# Editing a minibinder against inorganic diphosphatase

The target was inorganic diphosphatase from Pentapetalae.

Target sequence: MLLGSYFWTSFFMVCSLSSSKVNVGYMGNFRCDLRILSDANQFFIEKILEYHDLLGCFSKIYTNPTFVDEEGRLRIFPYHDSTLSPHGCSLCPSNLCKGQVLNNIQASAPESERQNFIYLGDGSGDYCPTLKLGDKDYVMPRKNYPLWNCIFSDRAFVKAEVREWSNGEELEGILLHLINRISSERSIL

Starting minibinder sequence: PKTVVVNLPPIKTEEDALKAQPLLKKAMRLAVDSGGEVEVTFNPDDDDDDDDDDDFSAIEIRDN

Predicted starting complex, target first:
């Protein structure tokens, strides 16, 4: 994924396994969703994704909202309104706490679904959501970027498995390996 | 609350967006300190006098 490196956009994958009854017992339904979690803005992210024909690849985009007014000006608003929906996190800037966004996603999961997160990031704003990941989750920090530095300065606070990367080839290889591992471990026979 | 106004060249490529993003993050940080927002105006391209180290240093703060 070029967007995470060039646009300073973090993205994550939610791999879910749910059970359903079939003729011979229970069968697991495995799926993975790509989502963007970014301190950019909706307008820029959508335009870049449309240009690359990638908009359909992501099920959701979590970022600072935008609209274009009557004069054609782009208006950008904080994701967390400091009055209406303050996040209260001391690690994150007032406009966006990525950790609270991830917590809300985790809390919304049905109890019948088992979720594994693979979180890809490079900036210091990705540390808070990294701390929300559990021991069945994965974080993929870009080596020698701020997220990587945060993780390895306080490694004991990170429950997720850490898989660093330096380039797109490494990122793709690690990501595909983790998806296959999660799928194999979660299969219900 | 304050509006932080940013003047940018047109965003036509991914590179243009990447160059603008640090400035927009700075503007957002300034805006949230006053409970405000960011407003972007796009300048037409008027000539070729851009420098390689040129930043988008057209941040202005407007009281609402």
């Amino acid at each position: 994924m070029l967007l995470g490196s060039y646009f300073w956009t973090s993205f994550f994958m939610v791999c879910s396994l749910s059970s359903s009854k079939v003729n011979v017992g229970y069968m697991g339904n495995f799926r993975c969703d790509l989502r963007i979690l970014s301190d950019a803005n909706q307008f820029f992210i959508e335009k870049i994704l449309e240009y690359h024909d990638l908009l359909g690849c992501f099920s959701k985009i979590y970022t600072n909202p935008t609209f274009v007014d009557e004069e054609g000006r782009l208006r950008i608003f904080p994701y967390h309104d400091s009055t209406l929906s303050p996040h209260g996190c001391s690690l994150c800037p007032s406009n966006l706490c990525k950790g609270q966004v991830l917590n809300n996603i985790q809390a919304s999961a049905p109890e019948s679904e088992r979720q594994n997160f693979i979180y890809l990031g490079d900036g210091s704003g990705d540390y808070c959501p990294t701390l929300k990941l559990g021991d069945k989750d994965y974080v993929m920090p870009r080596k020698n970027y701020p997220l990587w530095n945060c993780i390895f300065s306080d490694r004991a606070f990170v429950k997720a498995e850490v898989r660093e990367w330096s380039n797109g080839e490494e990122l793709e290889g690690i990501l595909l390996h983790l998806i296959n591992r999660i799928s194999s471990e979660r299969s219900i026979l | 609350p304050k509006t932080v106004v940013v003047n940018l060249p047109p965003i036509k490529t991914e590179e243009d967006a990447l160059k603008a993003q640090p400035l927009l993050k700075k503007a957002m940080r300034l805006a949230v300190d006053s409970g405000g927002e960011v407003e972007v105006t796009f300048n037409p391209d008027d000539d070729d006098d851009d420098d390689d180290d040129d930043d988008f240093s057209a941040i202005e703060i407007r009281d609402n």

Every structure and change in binding described here was predicted by computer, and none was measured.

## The binder's helix and its neighboring strand

Round 1 made the edit Val32Ala in the binder's helix, where valine had rested against the target's loop residues Pro78, Ser94 and Asn95. The variant outperformed the starting design in silico by a wide margin and became the best design so far.

Ala32 kept those neighbors, and its backbone gained a hydrogen bond to the target's Ser82. Binder Asp33 also formed one with target Ser94. Farther away, binder Met28 lost touch with target Asn64, and binder Arg62 no longer sat near the like charge of target Arg73. The smaller side chain probably let the helix settle closer to the loops, bringing polar groups within bonding distance.

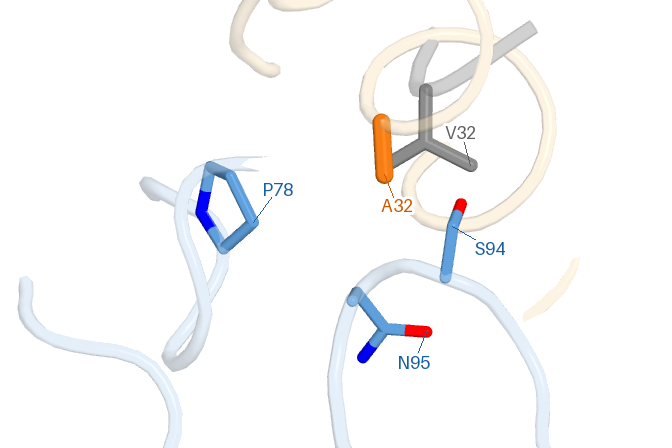
Val32Ala, with the old side chain in gray, the new one in orange, and the target's Pro78, Ser94 and Asn95 in blue. Dashes in these pictures mark polar contacts in a single prediction; a bond that most other predictions lack is treated as absent in the text.

Round 2 combined Glu14Asp in the helix with Glu37Ser and Val38Ile in the second strand. On the target, Glu14 had touched Ile48 and hydrogen-bonded to His52, Glu37 had met Phe77 and formed a salt bridge with Arg75, and Val38 had paired backbones with Ile76. The predicted effect was neutral, and the edits were dropped. Asp14 still bonded to His52, Ser37 replaced the salt bridge with a hydrogen bond, and Ile38 preserved the pairing, so each may have been an adequate stand-in.

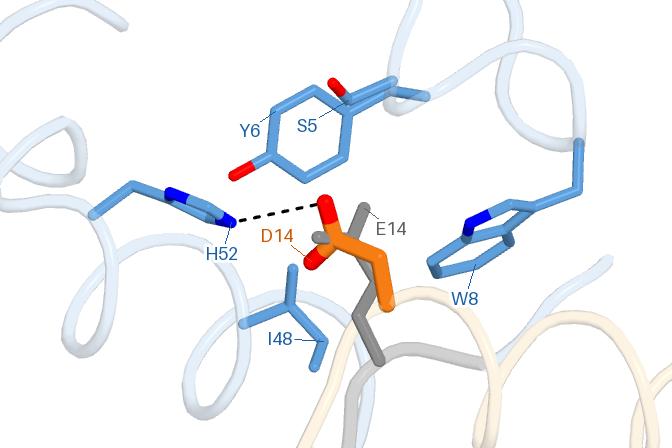
Glu14Asp beside the target's Tyr6, Trp8, Ile48 and His52.

In round 3, Gln21Asn shortened a helix residue that lay against the target's Trp8 and Ala40. The variant ran level with the best design so far in silico and was set aside. Asn21 kept only Trp8, while binder Leu24 and Met28 picked up target Ile76 and Asn64, respectively. These small losses and gains may have canceled out.

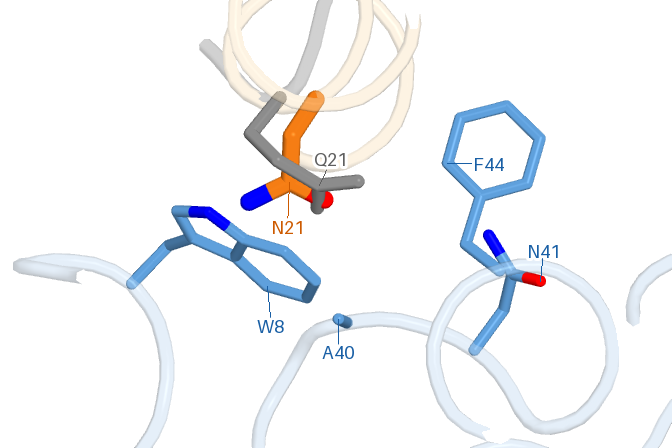
Gln21Asn among the target's Trp8, Ala40, Asn41 and Phe44.

Round 4 tried Lys12Ser at a binder loop position that had no lasting contact with the target. Predicted binding was essentially unchanged, so lysine stayed. Serine found no partner either, which likely explains why removing the charge mattered so little.

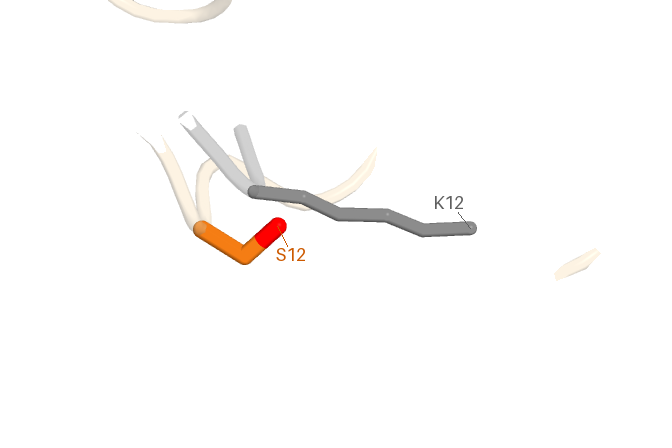
Lys12Ser, with no target residue near enough to be drawn.

Round 5 brought together Leu18Tyr and Met28Ile in the helix and Phe42Trp in the second strand. Leu18 had touched the target's Trp8, Met28 its Ile76, Phe77, Pro78 and Asn95, and Phe42 its Leu74. Together they had a neutral predicted effect, and the set was not kept.

Tyr18 additionally reached target Tyr6, and Trp42 hydrogen-bonded to the backbone of target Gly72. Ile28 exchanged Phe77 and Pro78 for target Asn64, while binder Arg29 lost its hydrogen bond to Asn95. The contacts shifted without any evident net benefit.

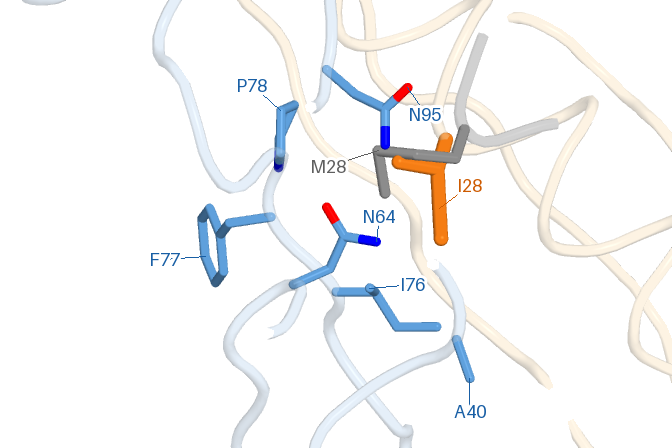
Met28Ile with the target's Asn64, Ile76, Phe77, Pro78 and Asn95.

Round 6 made three helix edits: Ala17Ile, Gln21Asn and Met28Ile. Ala17 had touched only the target's Phe44, Gln21 its Trp8 and Ala40, and Met28 its Ile76, Phe77, Pro78 and Asn95. The predicted effect was positive, and all three edits joined Ala32 in the best design so far.

Ile17 spread across Phe44, Lys47 and Ile48 on the target's helix, Asn21 met Trp8 and Phe44, and Ile28 sat as it had in round 5. Binder Ala20 also gained Phe44, and Glu14 gained target Tyr51, although Arg29 again lost its bond to Asn95. A larger hydrophobic residue at position 17 plausibly covered the target's helix better, and the other two edits had appeared in neutral rounds. Still, Ala17Ile was never tested alone, so the gain belongs to the combination.

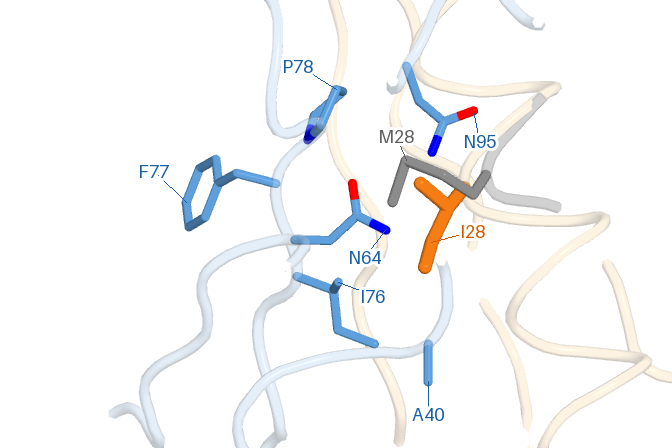
Met28Ile surrounded by the target's Ala40, Asn64, Ile76, Phe77, Pro78 and Asn95.

## Around the target's strand and adjoining loops

Round 7 tested Thr41Ile in the binder's second strand, where threonine only grazed the target's Arg73. It made no appreciable difference in silico and was left out. Isoleucine did lean on Arg73, but contact with a long, flexible arginine may have been worth little.

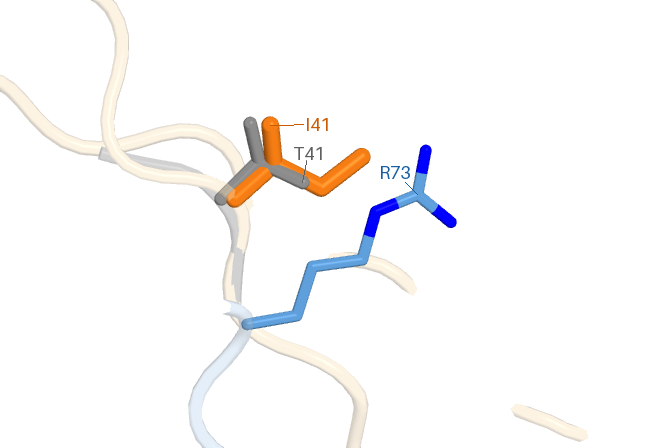
Thr41Ile next to the target's Arg73.

Round 8 combined Ile17Val, Ala32Gln and Glu39Ser. Ile17 had covered the target's Phe44, Lys47 and Ile48, while Ala32 had nestled among its Pro78, Ser82, Ser94 and Asn95. Glu39, in the second strand, had formed salt bridges with target Arg73 and Arg75. This variant underperformed the best design so far by a large margin in silico and was discarded.

Val17 no longer reached Lys47, and Ser39 lost both salt bridges. Gln32 made hydrogen bonds to the backbone of target His80 and Ser94, but the bond to Ser82 disappeared, as did the one between binder Asp33 and Ser94. Crowding at position 32 would fit round 1, though lost charge pairing or thinner packing could also have been responsible.

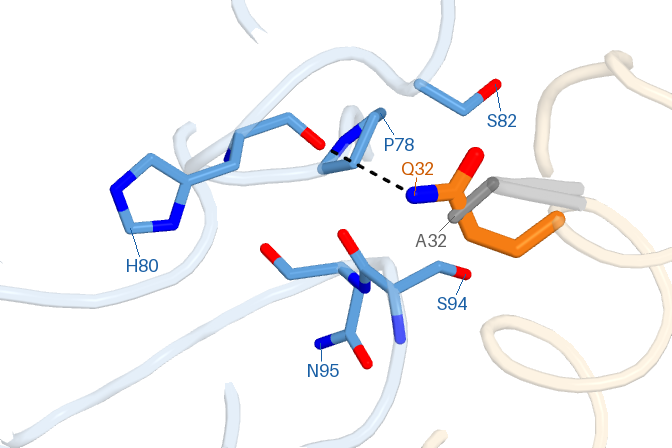
Ala32Gln among the target's Pro78, His80, Ser82, Ser94 and Asn95.

In round 9, Glu37Ile replaced the strand glutamate that paired with the target's Arg75 and lay against its Phe77. The predicted effect was negligible, and glutamate stayed. Ile37 kept the Phe77 contact without the salt bridge. As in round 2, that charge pair seemed dispensable, perhaps because binder Glu39 also engaged Arg75.

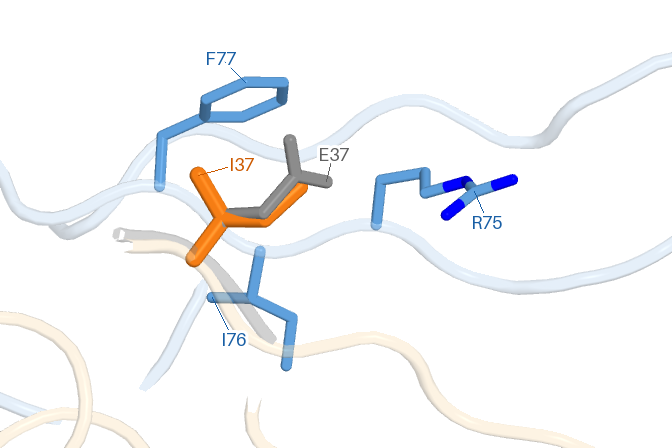
Glu37Ile alongside the target's Arg75, Ile76 and Phe77.

Round 10 repeated Glu37Ile with Leu18Tyr and, in the first strand, Asn7Gln. Glu37 had met the target's Arg75 and Phe77, Leu18 had met its Trp8, and Asn7 had no regular partner. The result was a tie in silico, so nothing was carried forward. Ile37 again kept only Phe77, and Gln7 stayed out of the interface. Tyr18 added target Tyr6 and Ile48, but this broader contact did not show up in the outcome.

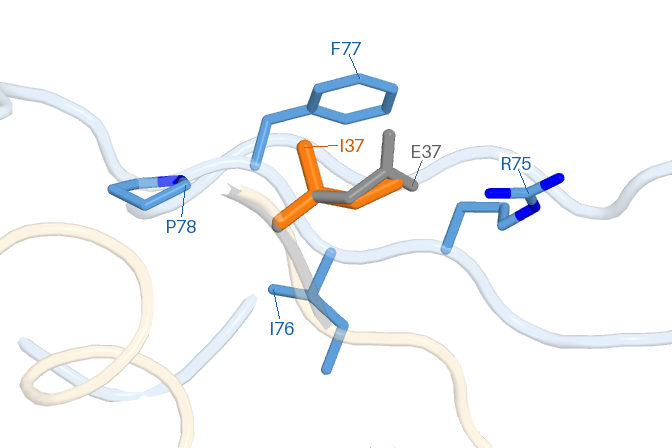
Glu37Ile with the target's Arg75, Ile76, Phe77 and Pro78.

## The flanks near the target's Tyr51 and Gly72

Round 11 made Thr13Ser in the loop before the binder's helix, where threonine brushed the target's Tyr51. With a neutral predicted effect, the edit was not adopted. Serine made the same faint contact, suggesting that threonine's methyl group contributed little.

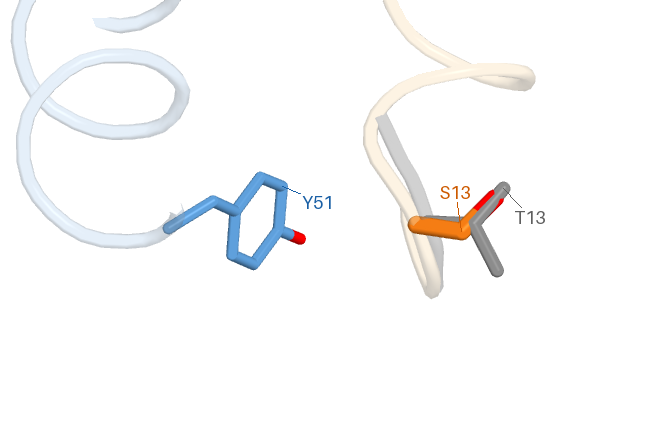
Thr13Ser near the target's Tyr51.

Round 12 grouped Pro1Gly, Leu18Tyr and Phe42Trp. Pro1, at the binder's tip, had no persistent contact, while Leu18 touched the target's Trp8 and Phe42 its Leu74. The variant neither outperformed nor underperformed the best design so far in silico, and it was dropped. Gly1 remained unengaged, Tyr18 added target Ile48, and Trp42 again bonded to the backbone of target Gly72. The contacts alone do not explain the lack of gain.

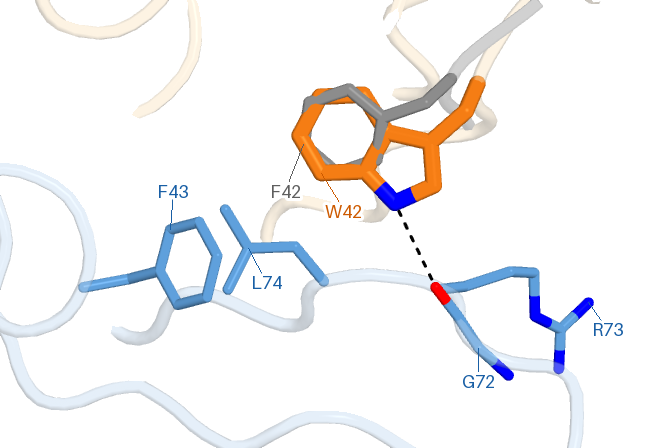
Phe42Trp beside the target's Phe43, Gly72, Arg73 and Leu74.

Round 13 isolated Phe42Trp, enlarging the ring that rested on the target's Leu74. The predicted effect was neutral, and phenylalanine remained. Tryptophan kept Leu74 and bonded to Gly72, while binder Leu24 and Thr41 gained target Ile76 and Arg73, respectively. Tryptophan's ring NH can also bond to water, so a protein partner may have offered little net advantage.

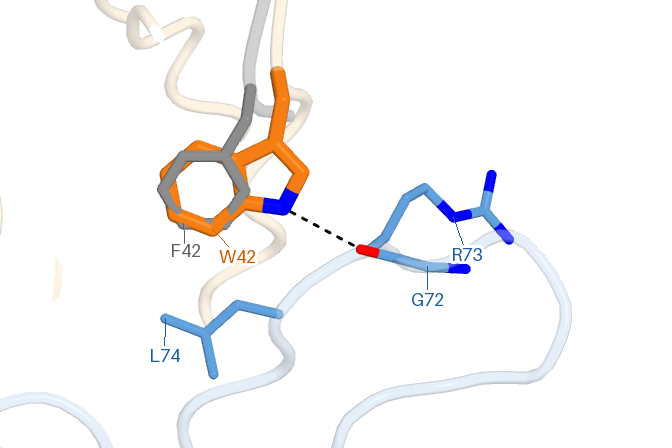
Phe42Trp against the target's Gly72, Arg73 and Leu74.

## Along the binder's helix

Round 14 tried Glu14Asn. The glutamate had lain against the target's Ile48, Tyr51 and His52, with a hydrogen bond to the histidine. In silico, the variant matched the best design so far without replacing it. Asn14 held on to Tyr51 and the hydrogen bond but gave up Ile48, and binder Ile11 lost target Phe44. That packing was apparently expendable.

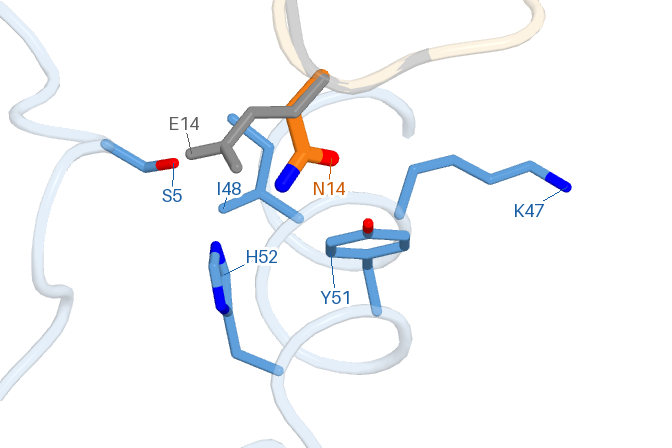
Glu14Asn facing the target's Lys47, Ile48, Tyr51 and His52.

Round 15 used Glu14Ile to put a hydrophobic residue in place of the same His52-bonded glutamate. Predicted binding hardly moved, and Glu14 was retained. Ile14 touched the target's Tyr6, Ile48 and Tyr51 with no bond to His52, and binder Leu18 also reached Tyr6. With aspartate, asparagine and isoleucine all tolerated, this position seemed to need no particular chemistry.

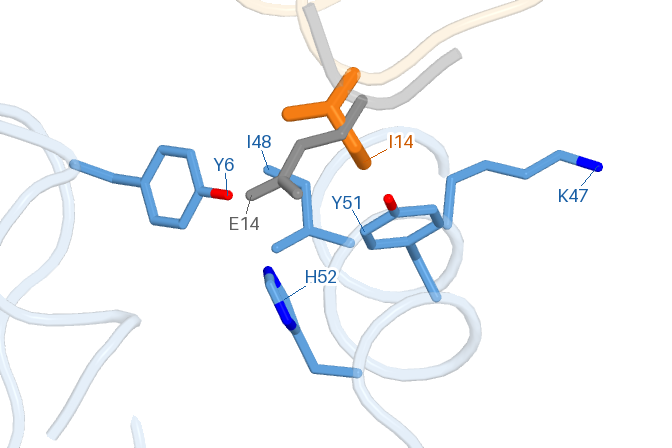
Glu14Ile with the target's Tyr6, Ile48, Tyr51 and His52.

In round 16, Ile28Asp changed the helix residue that sat against the target's Asn64, Ile76 and Asn95. The predicted effect was strongly negative, and the edit was rejected. The binder could not be placed reliably on the target, so the new contacts are unknown. Methionine and isoleucine had both suited this site, which suggests that aspartate removed useful hydrophobic packing and brought a charge that was costly to shield from water.

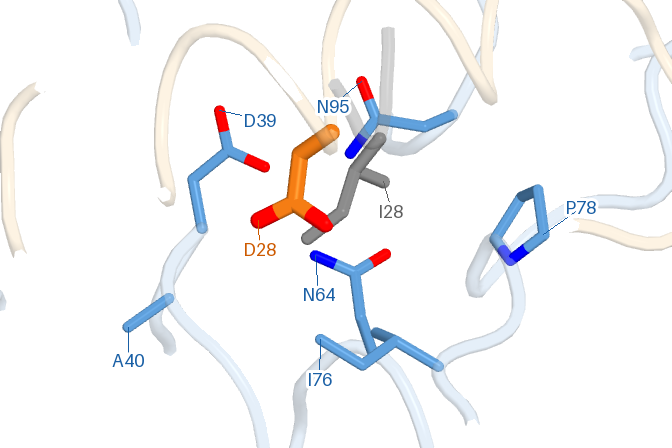
Ile28Asp, laid onto the earlier design's pose, near the target's Asp39, Asn64, Ile76 and Asn95.

Round 17 made Lys25Val, replacing a helix lysine that leaned on the target's Asp39. The two designs performed alike in silico, so lysine stayed. Val25 scarcely reached Asp39, binder Leu18 switched from target Trp8 to Tyr6, and Glu14 gained a hydrogen bond to that tyrosine. Despite their opposite charges, Lys25 and Asp39 had shown no salt bridge, so there may have been little to lose.

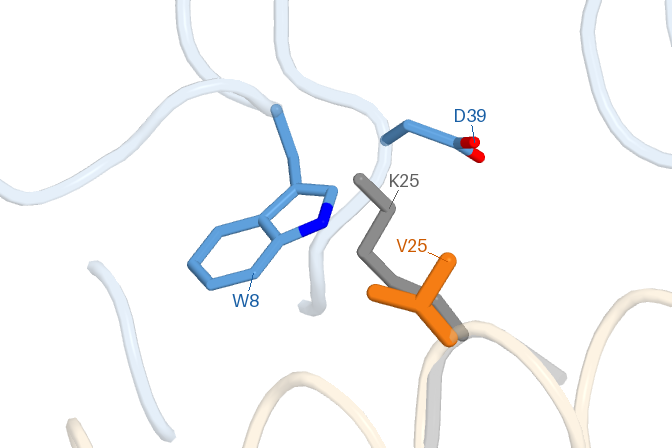
Lys25Val near the target's Trp8 and Asp39.

Round 18 tested Asp33Glu, lengthening the helix residue that hydrogen-bonded to the target's Ser94. Its predicted effect was neutral, and it was not taken up. Glu33 only skimmed target Ser82, Thr83 and Ser94. Since the hydrogen bond could go without a clear penalty, it probably did not account for round 1 by itself.

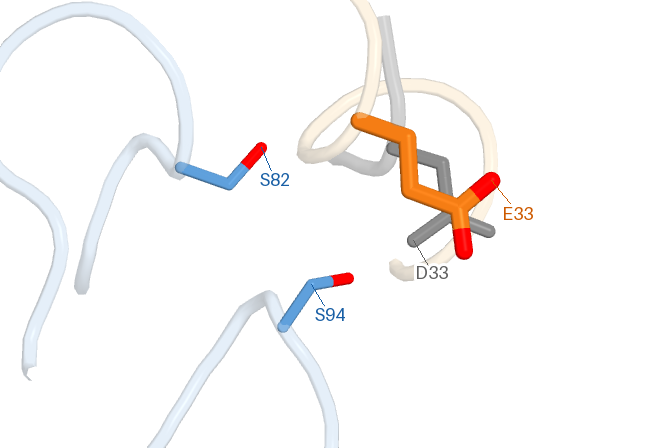
Asp33Glu beside the target's Ser82 and Ser94.

## The interface as a whole

The best design overall came from round 6 and carried Ala17Ile, Gln21Asn, Met28Ile and Val32Ala. It far outperformed the starting design in silico, and its interface was predicted with confidence.

Final sequence: PKTVVVNLPPIKTEEDILKANPLLKKAIRLAADSGGEVEVTFNPDDDDDDDDDDDFSAIEIRDN

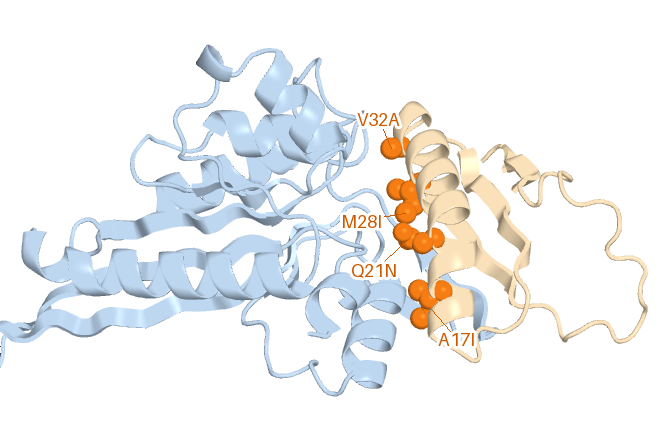
The final complex, with the target in pale blue, the binder in pale orange, and side chains that differ from the start as orange spheres.

The predictions favored a binder helix with a small residue at position 32, close to the target's Pro78, Ser94 and Asn95, and a hydrophobic one at position 28, against its Ile76. Isoleucine at position 17, covering target Phe44, Lys47 and Ile48, was favored in combination with Asn21 and Ile28. Beside the helix, binder Val38 and Val40 paired backbones with target Ile76 and Leu74, an aromatic residue at position 42 rested on Leu74, and acidic Glu39 met target Arg73 and Arg75.

Binder positions 14, 25, 33, 37 and 41 tolerated the substitutions tried, and larger rings at 18 and 42 added contacts without improving predicted binding. The predictions argued against aspartate at position 28, and against enlarging residue 32 while also trimming residue 17 and removing the charge at 39.